# Tuning a nanobody against SpoVG, one mutation at a time

The starting design is a nanobody (VHH) that lies along a helical stretch of the putative septation protein SpoVG, using its framework as well as its CDR loops. Nothing here has been tested in an assay: the structures and all effects on binding are a model's predictions.

Target sequence: MEVTDVRLRRVNTEGRMRAIASITLDGEFVVHDIRVIDGNNGLFVAMPSKRTPDGEFRDIAHPINSNHRGKIQDAVLAEYHRLGEVEVEFEEAGAS

Starting nanobody: EVQLVESGGGLVQAGGSLRLSCVASGIGASLNYMAWYRQPPGNERDWVATIYRNAIYYADSVKGRFTVSRDNAKNTLYLQMNSLEPEDTATYYCWDHRNKIWGQGTLVTVSS

The predicted pose of the binder on its target:
């Protein structure tokens, strides 16, 4: 299973959420509503979830092992950082 | 263009240690967005660890046993692997996220 595309929108909300993303797996399957969260130990990637009738939250899509979780996290964070570099470059050019 | 060359792989007994090196060279080479991946025999390439500027992330399977570091003066990324297990047997690759370049890989074999 490979992440073949990442579509990401950076957000500037008051909370710890820094981006919302969608990933494409093997060029064939899309997962929406992936979030980049600024946690206490750095950025991490949260899978989409919904509230269950008993009041708990459950992921509606998730990797079933840590290796696939790692691939998804690495791909999403790479795109997040790439877009951050583009924003910095634009701001520096405008300032000088 | 950027080139990555891994080294330091070999045969080691379970419980042992190895340090892998990844030397980056060429115009545009940088150690700011680098990762280690590994490919066990007959399996997909799996994520091991990543460094994004000053933040370092590890796969759960290696956390506490593996450490990433870098030496910017030597343009070298390191992976210190301790308490090695037979399940750590794989070809280890460094990956440059910015330039989208893989190294050639270095084989690590952990015997029981």

Residues are numbered sequentially along each chain, without an antibody numbering scheme.

The target's D74 sits mid-interface, hydrogen-bonded to the binder's Y37, T50 and H97, with binder W47 against it. To one side, framework residues E44, R45 and D46 meet the target around M1, N67 and K71. To the other, the binder's Y33, Y52 and R98 cover the target's H81 and E85, while binder Y57 rests on target L43.

Each candidate is a mutation of the running best, which at first is this design.

## 1. What does A29K do away from the interface?

The binder's A29, in CDR1, has no lasting contact with the target.

Result: The mutation is predicted to be neutral and is not kept. The lysine finds no steady partner either. Elsewhere, binder R98 gains a salt bridge to target E89, with no evident benefit.

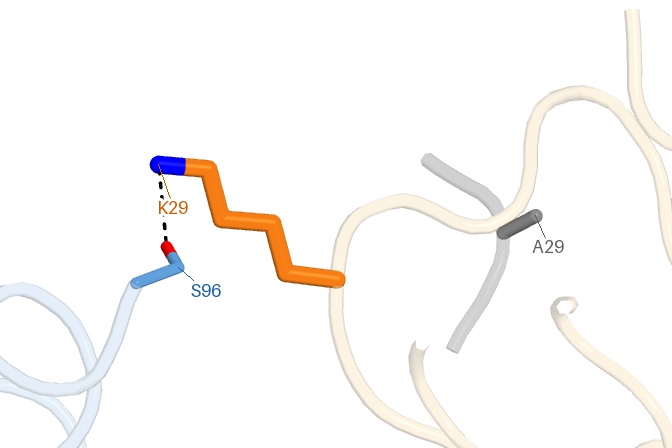
A29K near target S96, with the old binder laid onto the new pose, the old side chain in gray, the new one in orange and the target in blue. In every panel, a dashed line is a polar contact in that particular model; some don't hold up in repeat predictions, and the text doesn't count them.

## 2. How does Y52K fare beside a histidine?

Y52, in the binder's CDR2, leans against the target's H81.

Result: Predicted affinity is lower, and the model cannot place the nanobody reliably. A flexible, charged lysine is probably a poor substitute for a flat ring against the histidine.

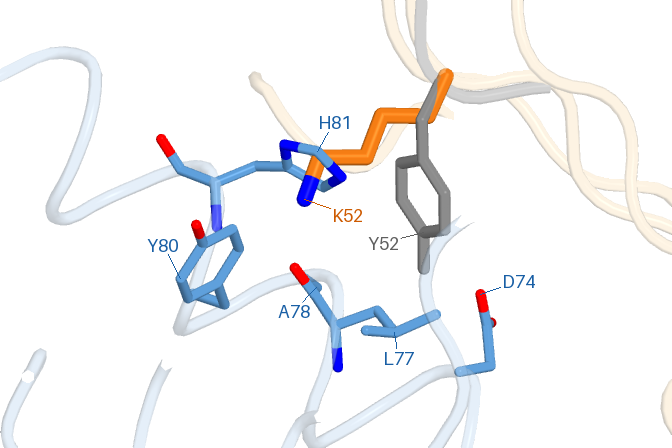
Y52K laid onto the earlier pose, with target D74, L77, A78, Y80 and H81.

## 3. What follows from a larger side chain in T50Y?

The binder's T50, also in CDR2, hydrogen-bonds to target D74.

Result: This candidate comes out behind in the prediction, with an uncertain binding position. Tyrosine still offers a hydroxyl, but carries it much farther from the backbone, so it may overshoot the aspartate and crowd the helix.

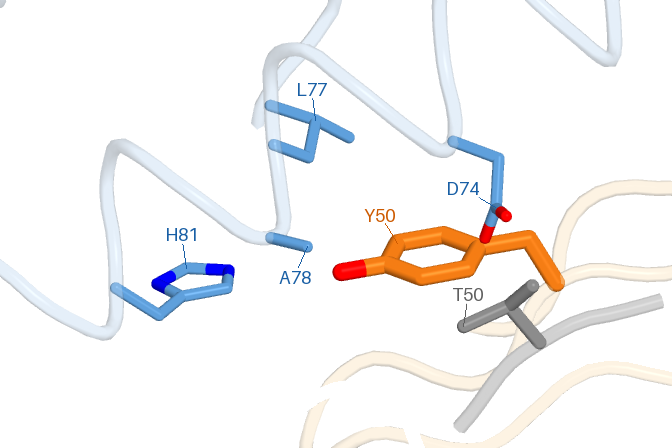
T50Y with target D74, L77, A78 and H81.

## 4. Does trimming an arginine with R53A matter?

R53, in the binder's CDR2, only grazes the target's E85.

Result: Predicted binding is about the same, and R53 stays. Alanine makes no persistent contact, which suggests that the arginine contributes little in this design.

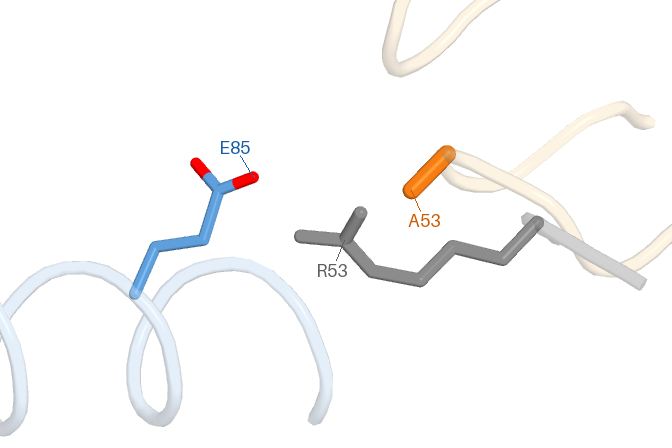
R53A beside target E85.

## 5. What does R98N change in CDR3?

The binder's R98 forms a salt bridge with target E85. Asparagine is shorter and uncharged.

Result: The mutation is expected to hurt binding. No dependable arrangement of the complex emerges, plausibly because the charge pair helps secure this end of the interface.

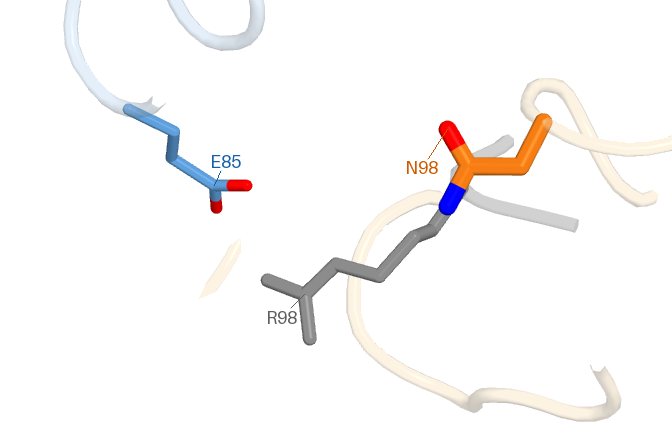
R98N beside target E85.

## 6. Can arginine stand in for a ring in Y52R?

This candidate again replaces the binder tyrosine that lies against target H81, now with a side chain ending in a flat, charged group.

Result: It is less likely to bind, by the model, and its placement is doubtful. Both lysine and arginine fall short here, pointing to a preference for an uncharged aromatic ring.

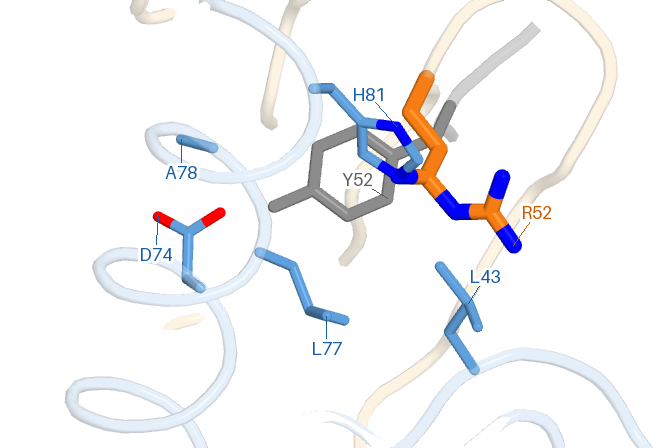
Y52R among target L43, D74, L77, A78 and H81.

## 7. How does the target respond to Y57D?

The binder's Y57, in CDR2, sits against target L43, a strand residue.

Result: The change is predicted to be deleterious, leaving the docking unresolved. Aspartate removes most of the side chain's nonpolar surface and brings a charge close to the backbone, probably an awkward match for leucine.

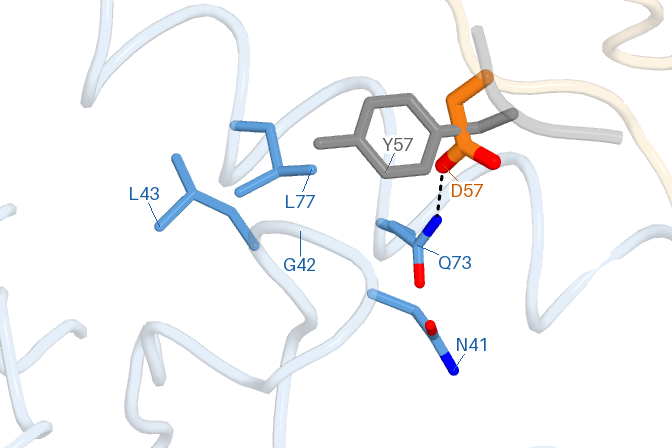
Y57D with target N41, G42, L43, Q73 and L77.

## 8. What happens when Y57F removes a hydroxyl?

Phenylalanine retains the ring of binder Y57, the residue that meets target L43.

Result: Predicted affinity drops, and the model is unsure where the binder belongs. A ring alone is apparently insufficient. The polar tip may matter, although the starting contacts show no hydrogen bond that would explain this.

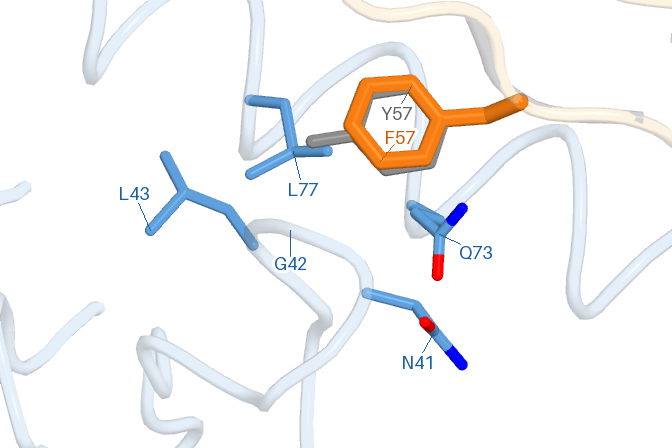
Y57F laid onto the earlier pose, with target N41, G42, L43, Q73 and L77.

## 9. Does an aromatic residue suit CDR3 in R98Y?

Here the binder arginine paired with target E85 becomes a tyrosine, which is large and can donate a hydrogen bond.

Result: The candidate falls behind in the prediction and lacks a well-defined binding mode. Together with R98N, this suggests that the position needs positive charge, beyond mere size or polarity.

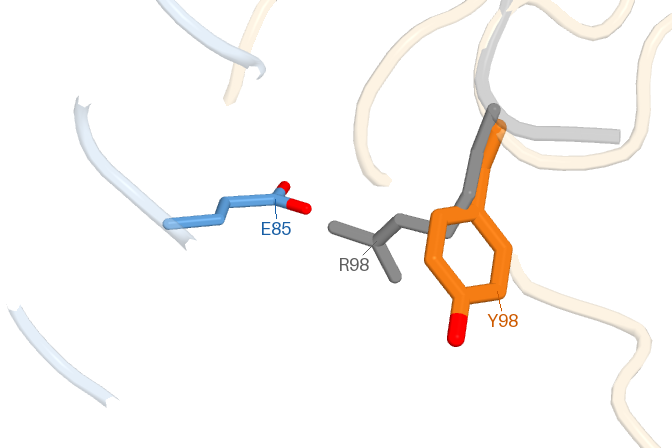
R98Y laid onto the earlier pose, beside target E85.

## 10. What does H97R do next to an aspartate?

H97, in the binder's CDR3, hydrogen-bonds to target D74 and nestles against both it and A78.

Result: The model rates binding as less likely and gives no trustworthy placement. Opposite charges usually attract, but arginine may be too long for the space that histidine occupies.

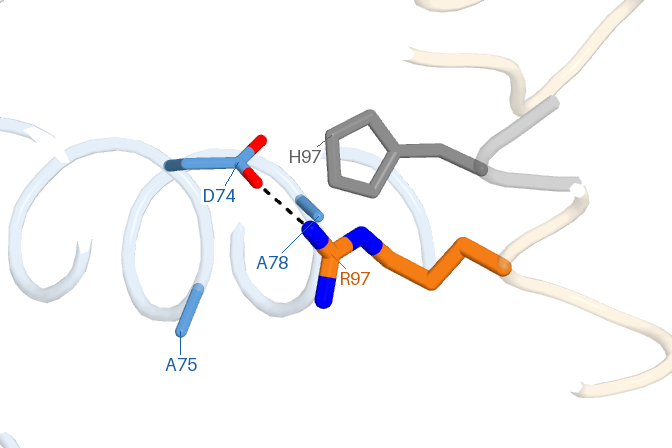
H97R facing target D74, A75 and A78.

## 11. How does a flexible chain fare in Y57K?

Lysine replaces the binder tyrosine resting on target L43.

Result: Predicted affinity is higher, and Y57K becomes the running best. K57 hydrogen-bonds to the backbone of target L43 and lies against target L77. The likely advantage is a hydrocarbon stem ending in a hydrogen-bond donor. Aspartate and phenylalanine have no such donor, while tyrosine holds its own on a rigid ring.

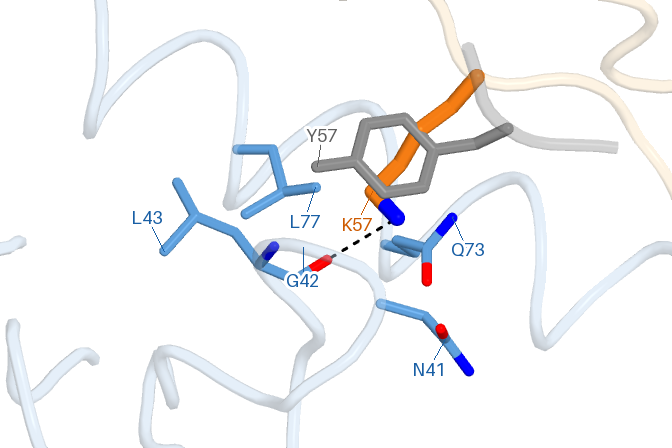
Y57K with target N41, G42, L43, Q73 and L77.

## 12. What does Y33F change in CDR1?

In the running best, which now carries Y57K, the binder's Y33 touches target H81 and E85.

Result: The prediction is essentially level, so the mutation is not adopted. F33 contacts target A78 and H81, and the new contact may simply offset the lost one.

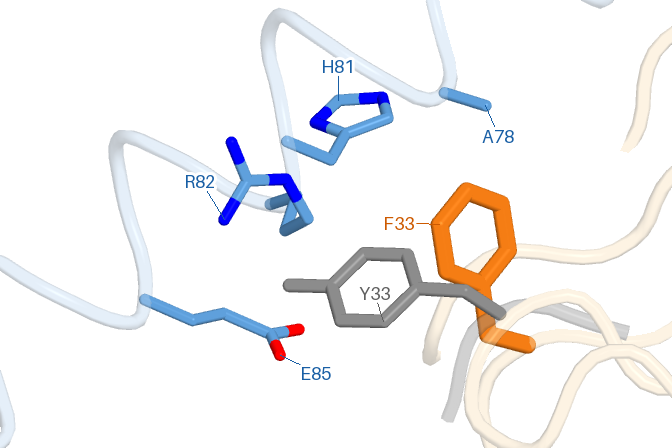
Y33F against target A78, H81, R82 and E85.

## 13. Can one ring replace another in H97Y?

The binder's H97 still hydrogen-bonds to target D74 and touches target A78.

Result: Predicted affinity is far lower, and the model cannot settle on a complex. Like arginine, tyrosine is larger than histidine, so it probably cannot fit while keeping the bond to the aspartate.

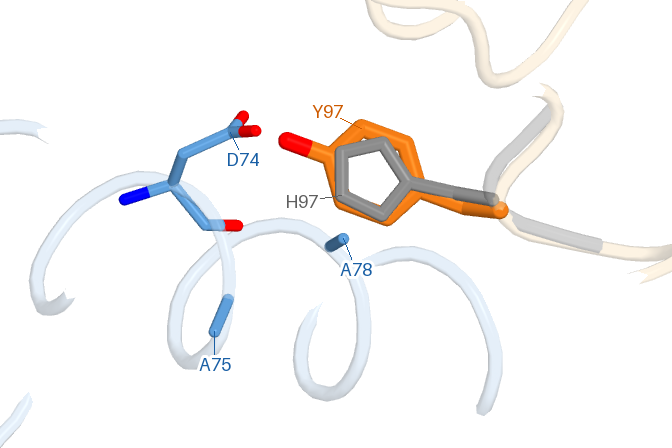
H97Y laid onto the earlier pose, with target D74, A75 and A78.

## 14. What comes of adding a charge with A35K?

A35, at the end of the binder's CDR1, makes only glancing contact with target D74.

Result: The mutation is expected to hurt badly, and the binder's position becomes uncertain. Other binder side chains already surround the aspartate, so lysine may disrupt them instead of adding a salt bridge.

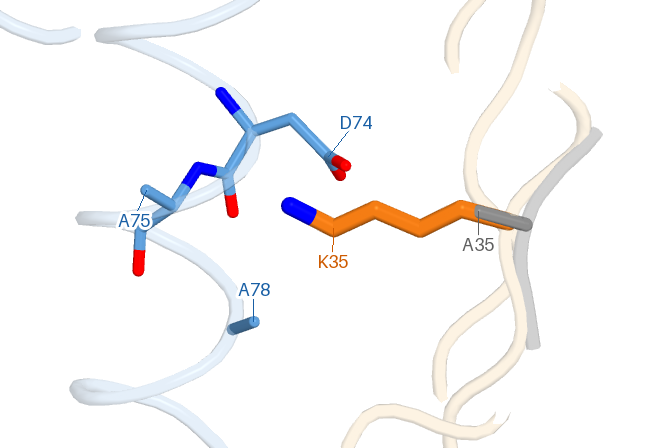
A35K laid onto the earlier pose, with target D74, A75 and A78.

## 15. How does an aliphatic residue fare in Y33L?

Leucine takes the place of the binder tyrosine that meets target H81 and E85.

Result: This candidate comes out ahead in the prediction, making Y33L + Y57K the running best. L33 sits against target A78 and H81. Phenylalanine reaches the same residues without a gain, so the contacts alone do not explain the difference. The smaller, branched leucine may fit the helix surface more comfortably.

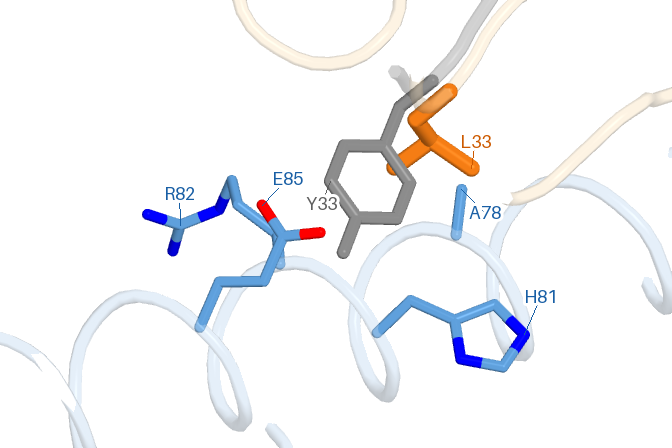
Y33L against target A78, H81, R82 and E85.

## 16. What is the effect of A35Y?

The binder's A35, still just brushing target D74, becomes a large but uncharged residue.

Result: The design is much less likely to bind, by the model, and no reliable docking appears. Since lysine and tyrosine differ chemically yet both do poorly, lack of room is the simplest inference.

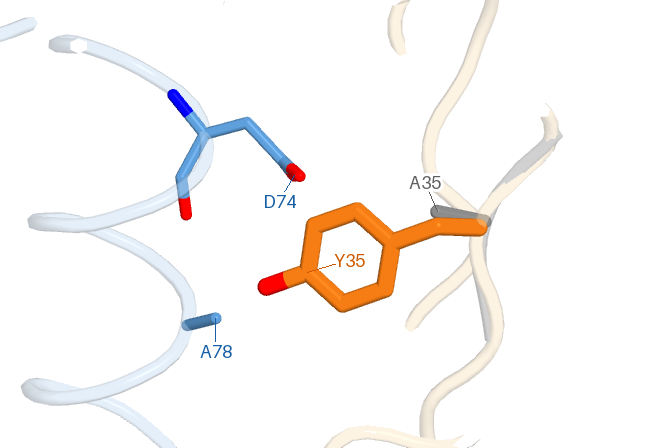
A35Y laid onto the earlier pose, with target D74 and A78.

## 17. What does N32E do at the rim?

N32, in the binder's CDR1, has only marginal contact with target E85.

Result: The mutation is predicted to be strongly deleterious. The nanobody shifts position, and its E32 ends up against the target's F57. Repulsion between the new glutamate and target E85 may disfavor the original arrangement.

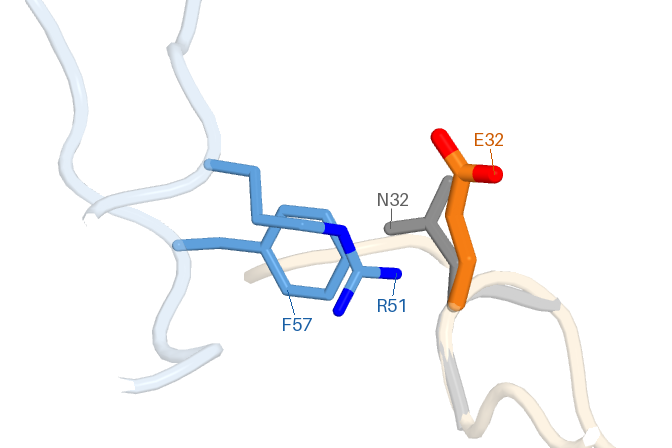
N32E near target R51 and F57, with the old binder laid onto the new pose.

## 18. Does A55T make a difference in CDR2?

The binder's A55 makes no sustained contact with the target.

Result: The mutation is expected to help binding and joins the running best. T55 has no steady target partner either, so direct contacts do not explain the gain. An effect on the shape of CDR2 is one possibility.

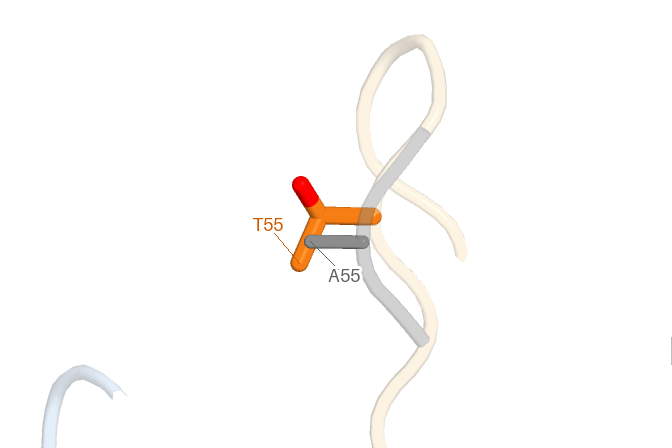
A55T, with no target residue close enough to be drawn.

## The overall best design

The best design is Y33L + A55T + Y57K. It comes out far ahead of the start in the prediction, though the model is only moderately confident of its interface.

Final nanobody: EVQLVESGGGLVQAGGSLRLSCVASGIGASLNLMAWYRQPPGNERDWVATIYRNTIKYADSVKGRFTVSRDNAKNTLYLQMNSLEPEDTATYYCWDHRNKIWGQGTLVTVSS

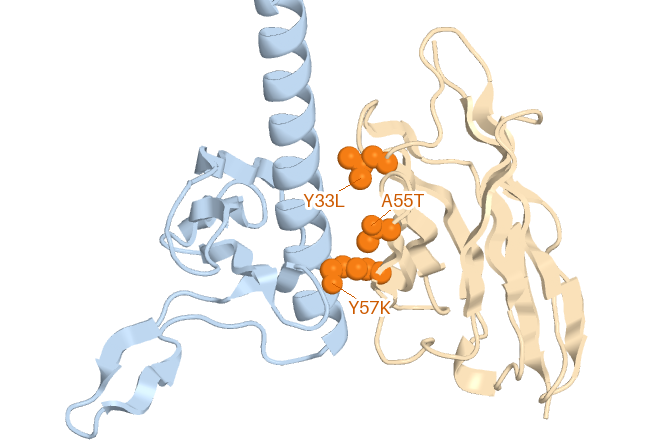
The whole final complex, with the target in pale blue, the binder in pale orange and the side chains of Y33L + A55T + Y57K as orange spheres.

## What SpoVG wants from a binder

The predictions favor a close-fitting set of hydrogen bonds to target D74, supplied by the binder's Y37, T50 and H97, with W47 alongside. Enlarging binder positions 35, 50 or 97 is predicted to hurt in every case tried, even when the new residue could pair with the aspartate. Framework residues 44 to 46 add polar contacts around target N67 and K71, though no candidate tests them.

Farther along the helix, the model prefers tyrosine at binder position 52 against target H81, and arginine at 98 opposite target E85. Binder R53 also forms a salt bridge with that glutamate in the final complex. At binder position 57, lysine is favored, reaching the backbone of target L43 while covering L77. Leucine at 33 and threonine at 55 are predicted to help too, although neither is among the final complex's main contacts.

The changes to avoid, by these predictions, are extra bulk around target D74 and, on the binder, a positive residue at 52, loss of the charge at 98, a side chain with no hydrogen-bond donor at 57, and a glutamate at 32.